Biochemist: The target is an Immunity protein 63 domain-containing protein from Streptomycetaceae, and the binder is a nanobody.

Target sequence: MALEVSPELREILREPFGGGEGNPGFSFREIEFIIADRKLLLVGVAKISYQGSDETWRIPLSFEEEDYRAALASSPRPALEWFAMVVRENVIEWWHTRRLEPNMPFPARRLA

Starting nanobody: EVQLVESGGGLVQAGGSLRLSCVASGITDGLNYAAWYRQPPGNERDWVATILGDTLLYADSVKGRFTVSRDNAKNTLYLQMNSLEPEDTATYYCWDMNDVIWGQGTLVTVSS

Here is the predicted structure of the unmutated complex.
Amino acid sequence: MALEVSPELREILREPFGGGEGNPGFSFREIEFIIADRKLLLVGVAKISYQGSDETWRIPLSFEEEDYRAALASSPRPALEWFAMVVRENVIEWWHTRRLEPNMPFPARRLA
Amino acid sequence: EVQLVESGGGLVQAGGSLRLSCVASGITDGLNYAAWYRQPPGNERDWVATILGDTLLYADSVKGRFTVSRDNAKNTLYLQMNSLEPEDTATYYCWDMNDVIWGQGTLVTVSS
């Protein structure tokens, strides 16, 4: 039986996040999930709006089972919201450091 | 711009083998992060296998039978498919994670 990410999580993650004066706004345009070998790979394409400029980045994140369990199809809404917060926090942290973060299996890549 | 072209599909008897190729053209940083998906007739696209640098991941349904590999000199991703079953019948797609681009697909038909 294949484990599946909740379709509801994809909708939650499409909501814009960040923003405000002096801060970037983020919105996912595309999100792909792969679960294998007790890991979840998330490959997201995010539009990042900062100080009048727009960039598009491909951002990969990997989560261990203790974290991605919250993202599965059987999970209740509060668990999905928690996991979405974790994803968003990782993206924001990456933005501020611009380095390979611990949950990134390979570097983010600017697409546009 | 990167473009992906799959080839190697065709009609094969159950128990047989095929090797699919996905050739990347255009300006590319290689196929270090890439995947194979398949779409059975009348069904959704399913993940098959992924290469993440030196890490290889496989869907449970193909483990032990399929092998993903790449040839950096030729900018080509391969899927070696052995012990084919009728349930492997699908259009197979290559996906480049670097530029988030899909190929056009190559049809594999496995007959009894």

What does the site look like?

Structural biologist: Every structure and outcome we discuss is computed, not measured. Numbering is sequential along each chain, not an antibody scheme. The site lies mostly on strands, where the target's hydrophobic Ile34, Ala36, Leu41, Val43, Val45 and Leu111 mix with charged Glu30, Glu32, Arg58 and Arg109. Its loops add Asp37 and Phe106. All three CDRs of the nanobody reach this surface, as do framework residues Tyr37, Trp47 and Lys63.

Biochemist: What happens to the binder with D29Q+L52F+L57V?

Structural biologist: It scores far below the start. Originally, Asp29 in CDR1 forms a salt bridge with target Arg109, while in CDR2 Leu52 rests on target Leu41 and Leu57 on target Ala36 and Asp37. The mutant removes that charge and reshapes both leucines. It has no reliable placement, so I cannot single out a cause.

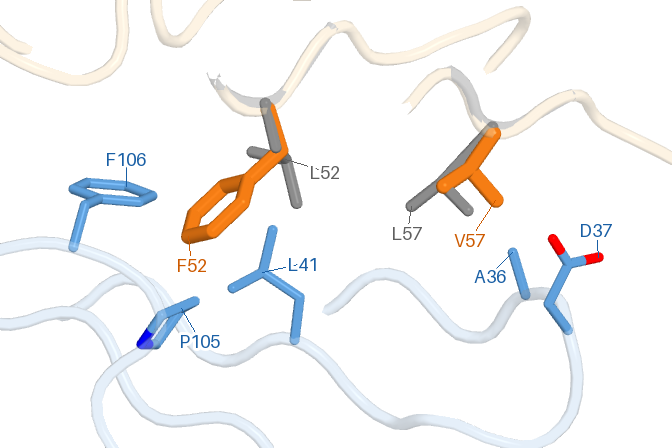
L52F+L57V laid onto the earlier pose near target Ala36, Asp37, Leu41 and Phe106, with old side chains gray, new ones orange and target residues blue. Dashes in these pictures mark polar contacts in a single prediction; the text follows the consensus of the predictions, so the two can differ.

Biochemist: How about L56I+L57S+N98D?

Structural biologist: It also underperforms badly in silico, and its position on the target is uncertain. Binder Leu56 has no steady contact to lose, but Leu57 does, and Asn98 in CDR3 hydrogen-bonds to target Arg58, with backbone hydrogen bonds to both Arg58 and Arg109. An acid near arginines sounds attractive, but its effect cannot be separated from the other mutations.

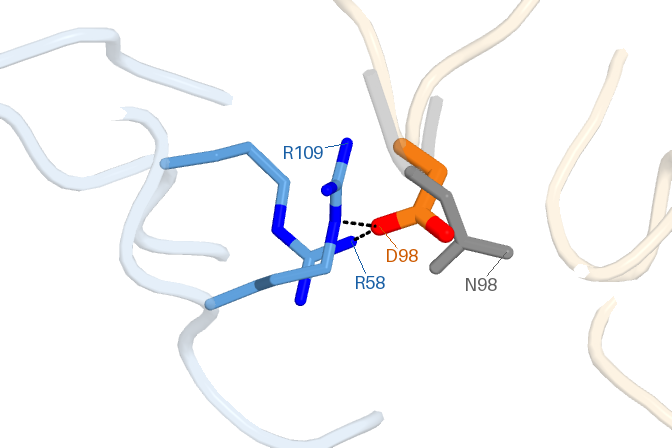
N98D beside target Arg58 and Arg109.

Biochemist: And L52T alone?

Structural biologist: It is predicted to bind far worse. Leucine lies against target Leu41, whereas threonine meets target Phe106 instead. I infer that the shorter, more polar side chain is a poor substitute on this hydrophobic patch.

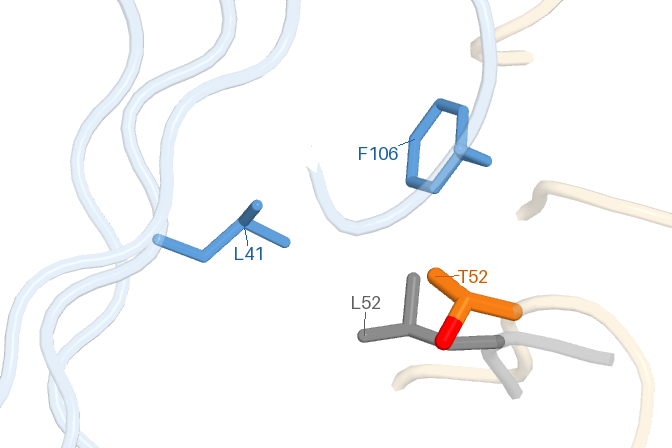
L52T with target Leu41 and Phe106.

Biochemist: What does N98E do?

Structural biologist: It is far inferior by the score. Glutamate stays against target Arg109 and gains a salt bridge to it, but asparagine's hydrogen bonds to target Arg58 and Arg109 disappear. That network seems to be worth more than an added charge pair.

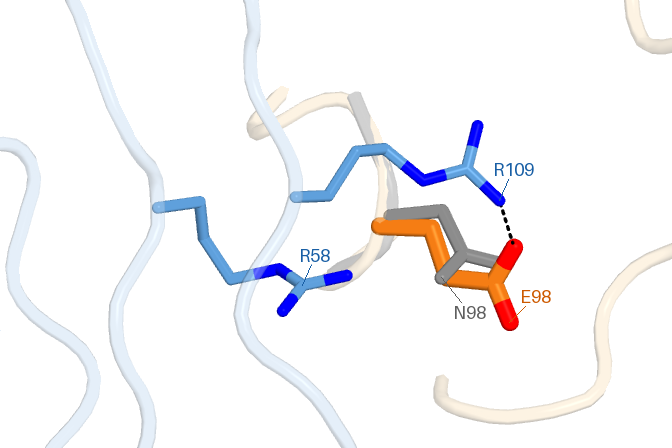
N98E with target Arg58 and Arg109.

Biochemist: What about its CDR3 neighbour, with M97G?

Structural biologist: That scores far below the start. Binder Met97 contacts target Leu41 and makes a backbone hydrogen bond to target Arg58. Glycine gives no dependable pose, plausibly because it removes the hydrophobic side chain and loosens the loop.

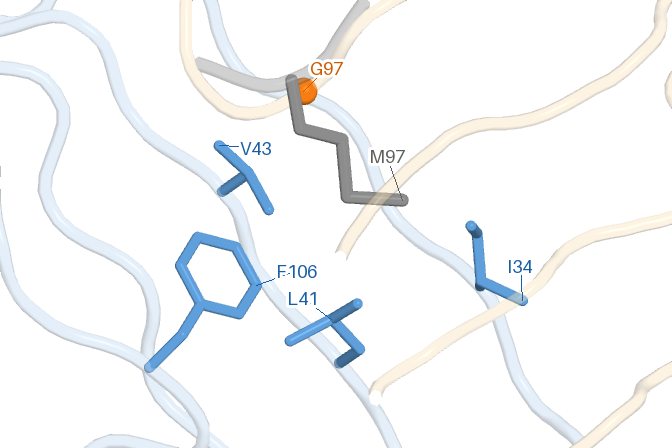
M97G among target Ile34, Leu41, Val43 and Phe106.

Biochemist: How does Y33F+N98Q+V100A fare?

Structural biologist: It underperforms heavily in silico. At the start, Tyr33 in CDR1 leans on target Phe106, and Val100 in CDR3 on target Val45, Arg58 and Leu111. The mutant drops a hydroxyl, lengthens the amide at 98 and shrinks the valine. Without a trustworthy complex, any of these could be responsible.

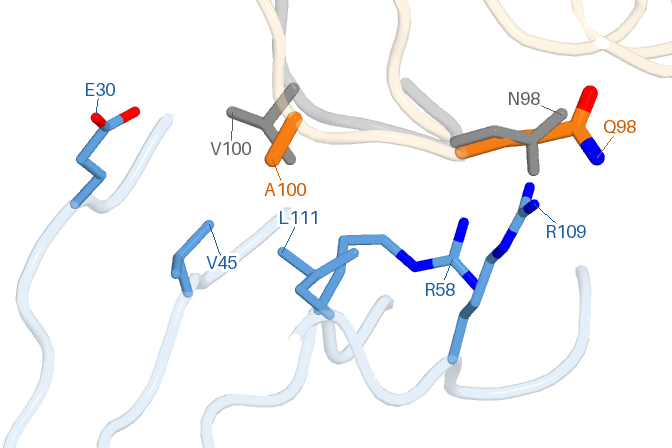
N98Q+V100A near target Val45, Arg58, Arg109 and Leu111.

Biochemist: And T55E, in CDR2?

Structural biologist: It scores above the start and becomes the best design so far, so Glu55 carries forward. The mutation adds a negative charge, but neither threonine nor glutamate touches the target consistently. The contacts do not explain this gain.

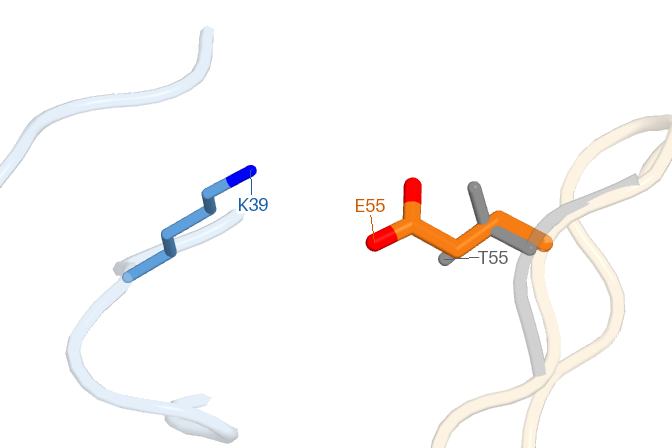
T55E shown with target Lys39.

Biochemist: On that background, what does Y33L do?

Structural biologist: It is predicted to bind far worse, and the nanobody cannot be placed with confidence. Leucine is hydrophobic too, so I suspect the contact with target Phe106 depends on the shape and reach of tyrosine's flat ring.

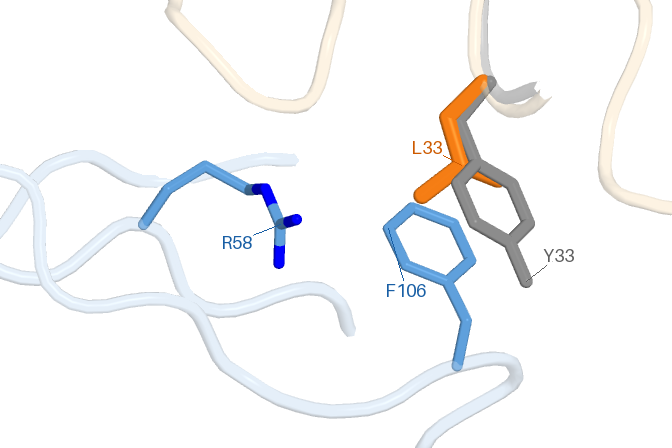
Y33L laid onto the earlier pose, with target Arg58 and Phe106.

Biochemist: What about V100Y?

Structural biologist: It outperforms the best design so far in silico and is kept along with Glu55. Valine here touches target Val45 and Arg58. Tyrosine retains Val45 and reaches target Glu30 and Val43, while binder Asn98 gains a backbone hydrogen bond to target Arg58. The larger ring probably covers more of the strand surface and may help seat CDR3.

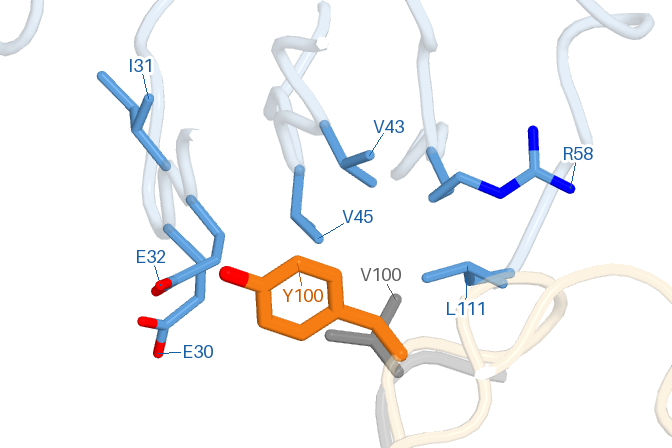
V100Y with target Glu30, Val43, Val45 and Arg58.

Biochemist: And Y33W+N98H+Y100H?

Structural biologist: That is far inferior by the score, with no credible pose. It enlarges the ring facing target Phe106, replaces the asparagine bonded to target Arg58 and Arg109, and offers the target's valines a smaller, more polar ring. Their separate costs are unknown.

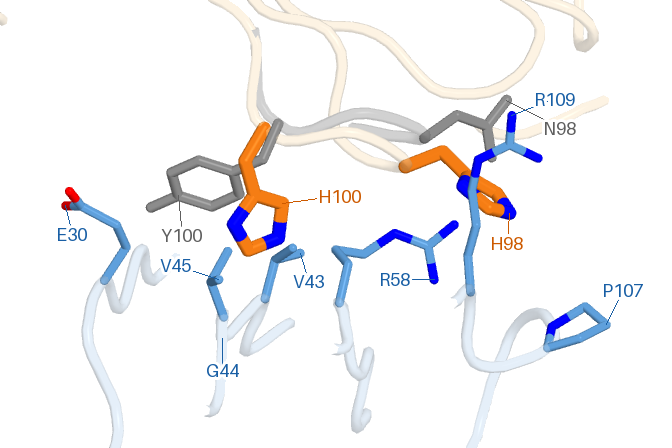
N98H+Y100H laid onto the earlier pose near target Val43, Val45, Arg58 and Arg109.

Biochemist: What comes of D29E?

Structural biologist: It scores about level with the best design so far and is not kept. Either acid forms the salt bridge with target Arg109. That arginine also gains a hydrogen bond from binder Thr28 and packing from binder Asn98, without a clear benefit.

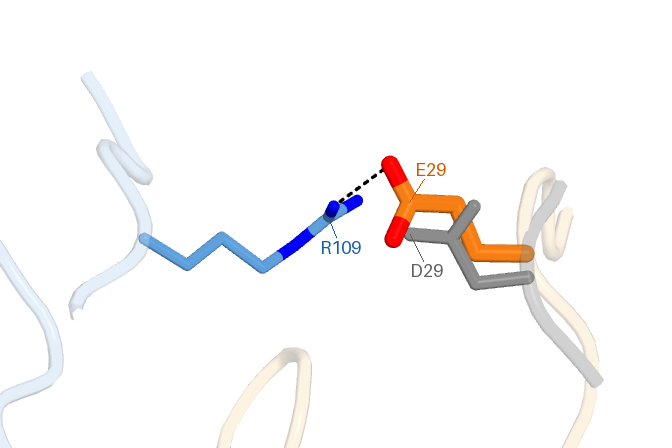
D29E beside target Arg109.

Biochemist: How about M97I?

Structural biologist: It is predicted to bind about equally well, so methionine stays. In the best design so far, Met97 touches target Leu41 and Phe106. Isoleucine trades Leu41 for Val43 and retains the backbone hydrogen bond to target Arg58. Binder Asn98 and Tyr100 gain packing, but Leu52 loses target Phe106 and Asn98 loses its backbone bond to target Arg109. These shifts apparently cancel.

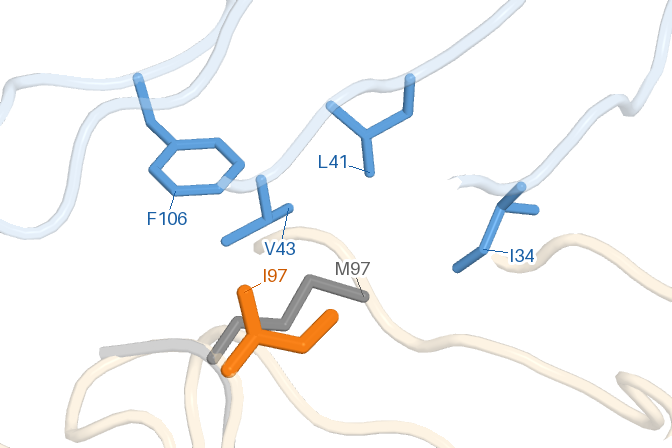
M97I among target Ile34, Leu41, Val43 and Phe106.

Biochemist: And Y33W+M97Y+Y100R?

Structural biologist: It scores far below the best design so far, and its new contacts cannot be trusted. Bulkier rings may crowd target Leu41 and Phe106, while arginine brings a charge to where tyrosine covers target Val43 and Val45. Neither explanation is tested alone.

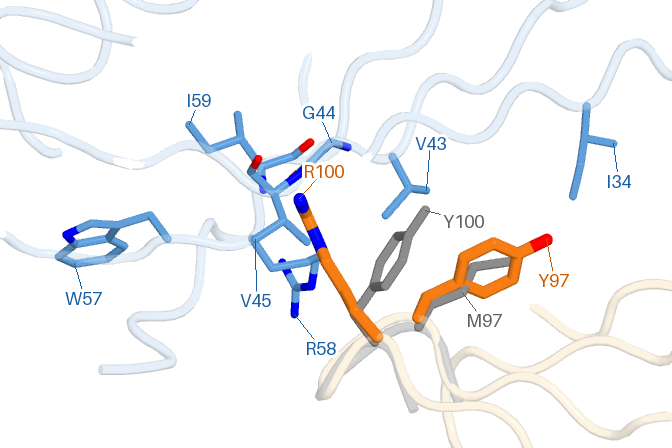
M97Y+Y100R laid onto the earlier pose near target Ile34, Val43, Val45 and Arg58.

Biochemist: What does Y33F+L57M+M97L give?

Structural biologist: It underperforms by a wide margin in silico. Phe33 still meets target Phe106, Met57 keeps target Ala36 but loses Asp37, and Leu97 makes the same contacts as isoleucine does there. Binder Asn98 even gains packing against target Arg109. Such modest changes do not explain so large a drop.

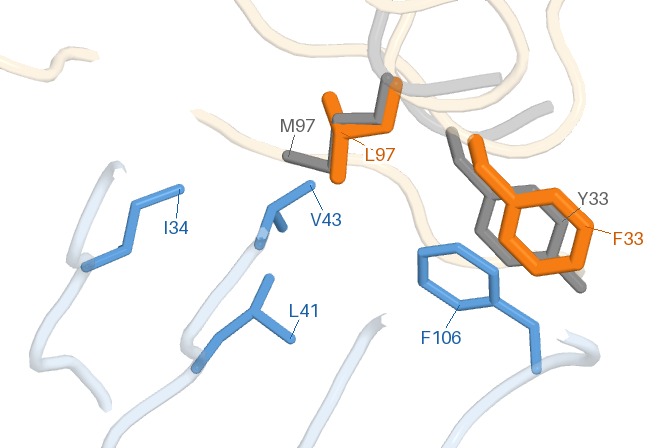
Y33F+M97L with target Ile34, Leu41, Val43 and Phe106.

Biochemist: And Y33S by itself?

Structural biologist: It is predicted to bind far worse, with no settled placement. Small, polar serine presumably cannot replace tyrosine's broad contact with target Phe106, which agrees with the leucine result.

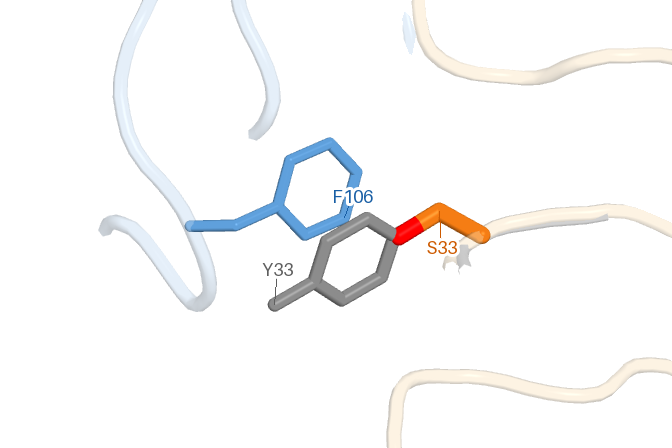
Y33S laid onto the earlier pose beside target Phe106.

Biochemist: What about W95R, in CDR3?

Structural biologist: It is far inferior by the score. Binder Trp95 lies against target Glu32 and Val43. Arginine could in principle pair with that glutamate, but no convincing complex emerges. The spot seems to need tryptophan's broad surface more than an opposite charge.

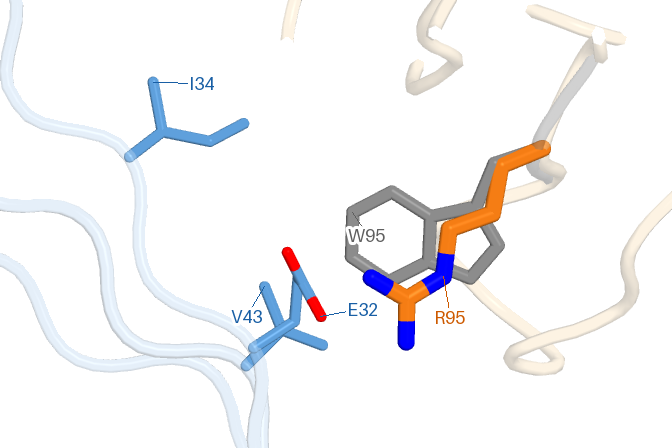
W95R laid onto the earlier pose near target Glu32, Ile34 and Val43.

Biochemist: How does M97R+D99E+Y100P do?

Structural biologist: It scores far below the best design so far, and its pose is unresolved. It puts a charge where methionine meets target Leu41 and Phe106, lengthens the acid paired with target Arg109, and replaces the ring over the target's valines with backbone-constraining proline. Any of these might disturb CDR3.

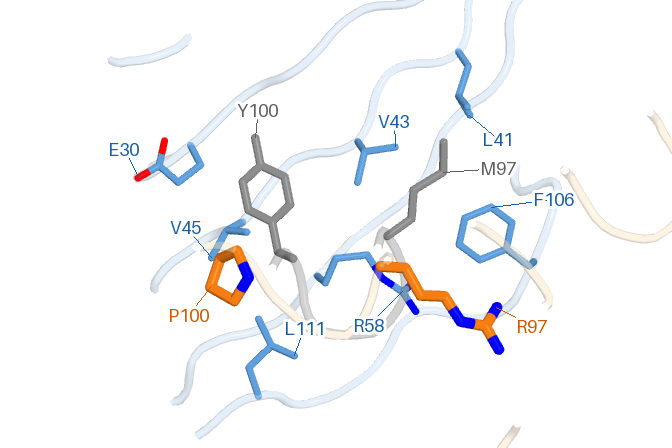
M97R+Y100P laid onto the earlier pose near target Leu41, Val43, Val45 and Phe106.

Biochemist: And Y100A?

Structural biologist: It underperforms sharply in silico. Where tyrosine covers target Glu30, Val43 and Val45, alanine only grazes Val45 and Leu111. Binder Tyr37 also loses its hydrogen bond and packing with target Glu32, suggesting that bulk at position 100 supports neighbouring contacts too.

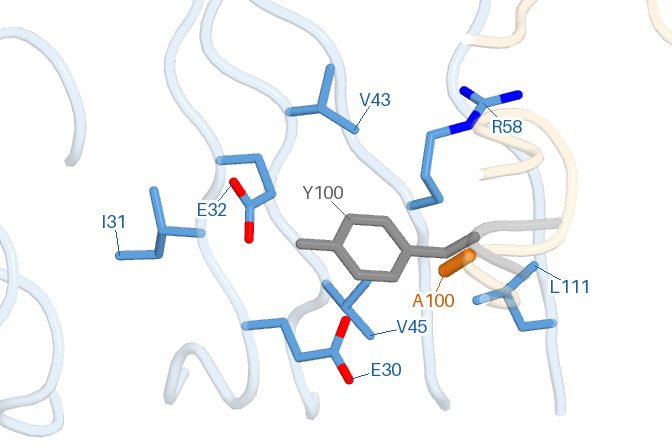
Y100A with target Glu30, Glu32, Val43, Val45 and Leu111.

Biochemist: What about D29E+T50I+L57S?

Structural biologist: It is superior by the score, and all three mutations are kept. Glu29 retains the salt bridge to target Arg109. In CDR2, Ile50 sits against target Ile34, which threonine only brushes, and Ser57 exchanges leucine's packing for a hydrogen bond to target Asp37. Binder Glu55 is no longer close to the like charge of that aspartate, and Tyr100 gains contact with target Arg58. Against that, binder Leu52 loses target Phe106, and Asn98 its backbone bond to target Arg109. Since D29E alone is neutral, the CDR2 pair is the likelier source of the gain, though neither member is isolated.

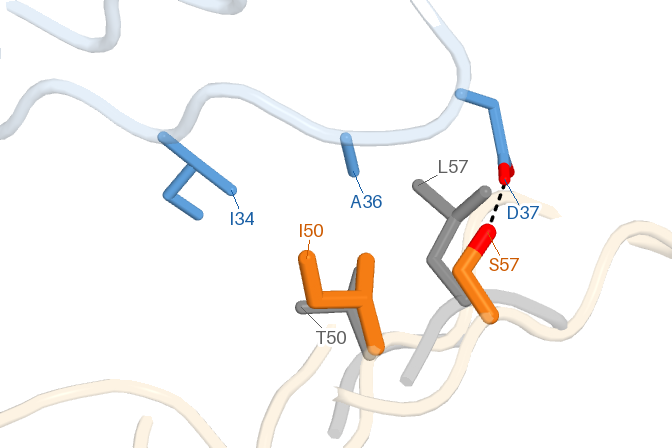
T50I+L57S with target Ile34, Ala36 and Asp37.

Biochemist: Which design is best overall?

Structural biologist: The one carrying D29E+T50I+T55E+L57S+V100Y. It is predicted to bind far better than the start, with a confidently modelled interface.

Final sequence: EVQLVESGGGLVQAGGSLRLSCVASGITEGLNYAAWYRQPPGNERDWVAIILGDELSYADSVKGRFTVSRDNAKNTLYLQMNSLEPEDTATYYCWDMNDYIWGQGTLVTVSS

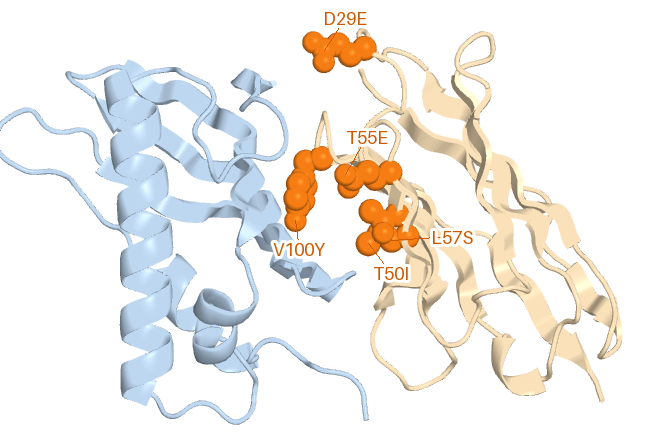
The whole final complex, with the target pale blue, the binder pale orange and side chains that differ from the start as orange spheres.

Biochemist: So what does this target want from a binder?

Structural biologist: The predictions favor broad hydrophobic and aromatic cover. In CDR3, that means Trp95 on target Glu32 and Val43, methionine or isoleucine at 97 by target Phe106, and Tyr100 across target Glu30, Val43 and Val45. Binder Tyr33 also meets target Phe106, Leu52 meets target Leu41, and binder Tyr37, Trp47 and Ile50 gather at target Ile34.

They also favor specific polar partners: Asn98 hydrogen-bonded to target Arg58, Asp99 and either acid at 29 paired with target Arg109, and Tyr37 bonded to target Glu32. Ser57 suits target Asp37 in the final combination, and Glu55 helps for reasons the contacts leave open.

They disfavor cutting down the binder's side chains at 33, 52, 97 or 100 to small ones, replacing Tyr33 with leucine, and trading Trp95 or Asn98 for a charge merely because the opposite charge lies nearby.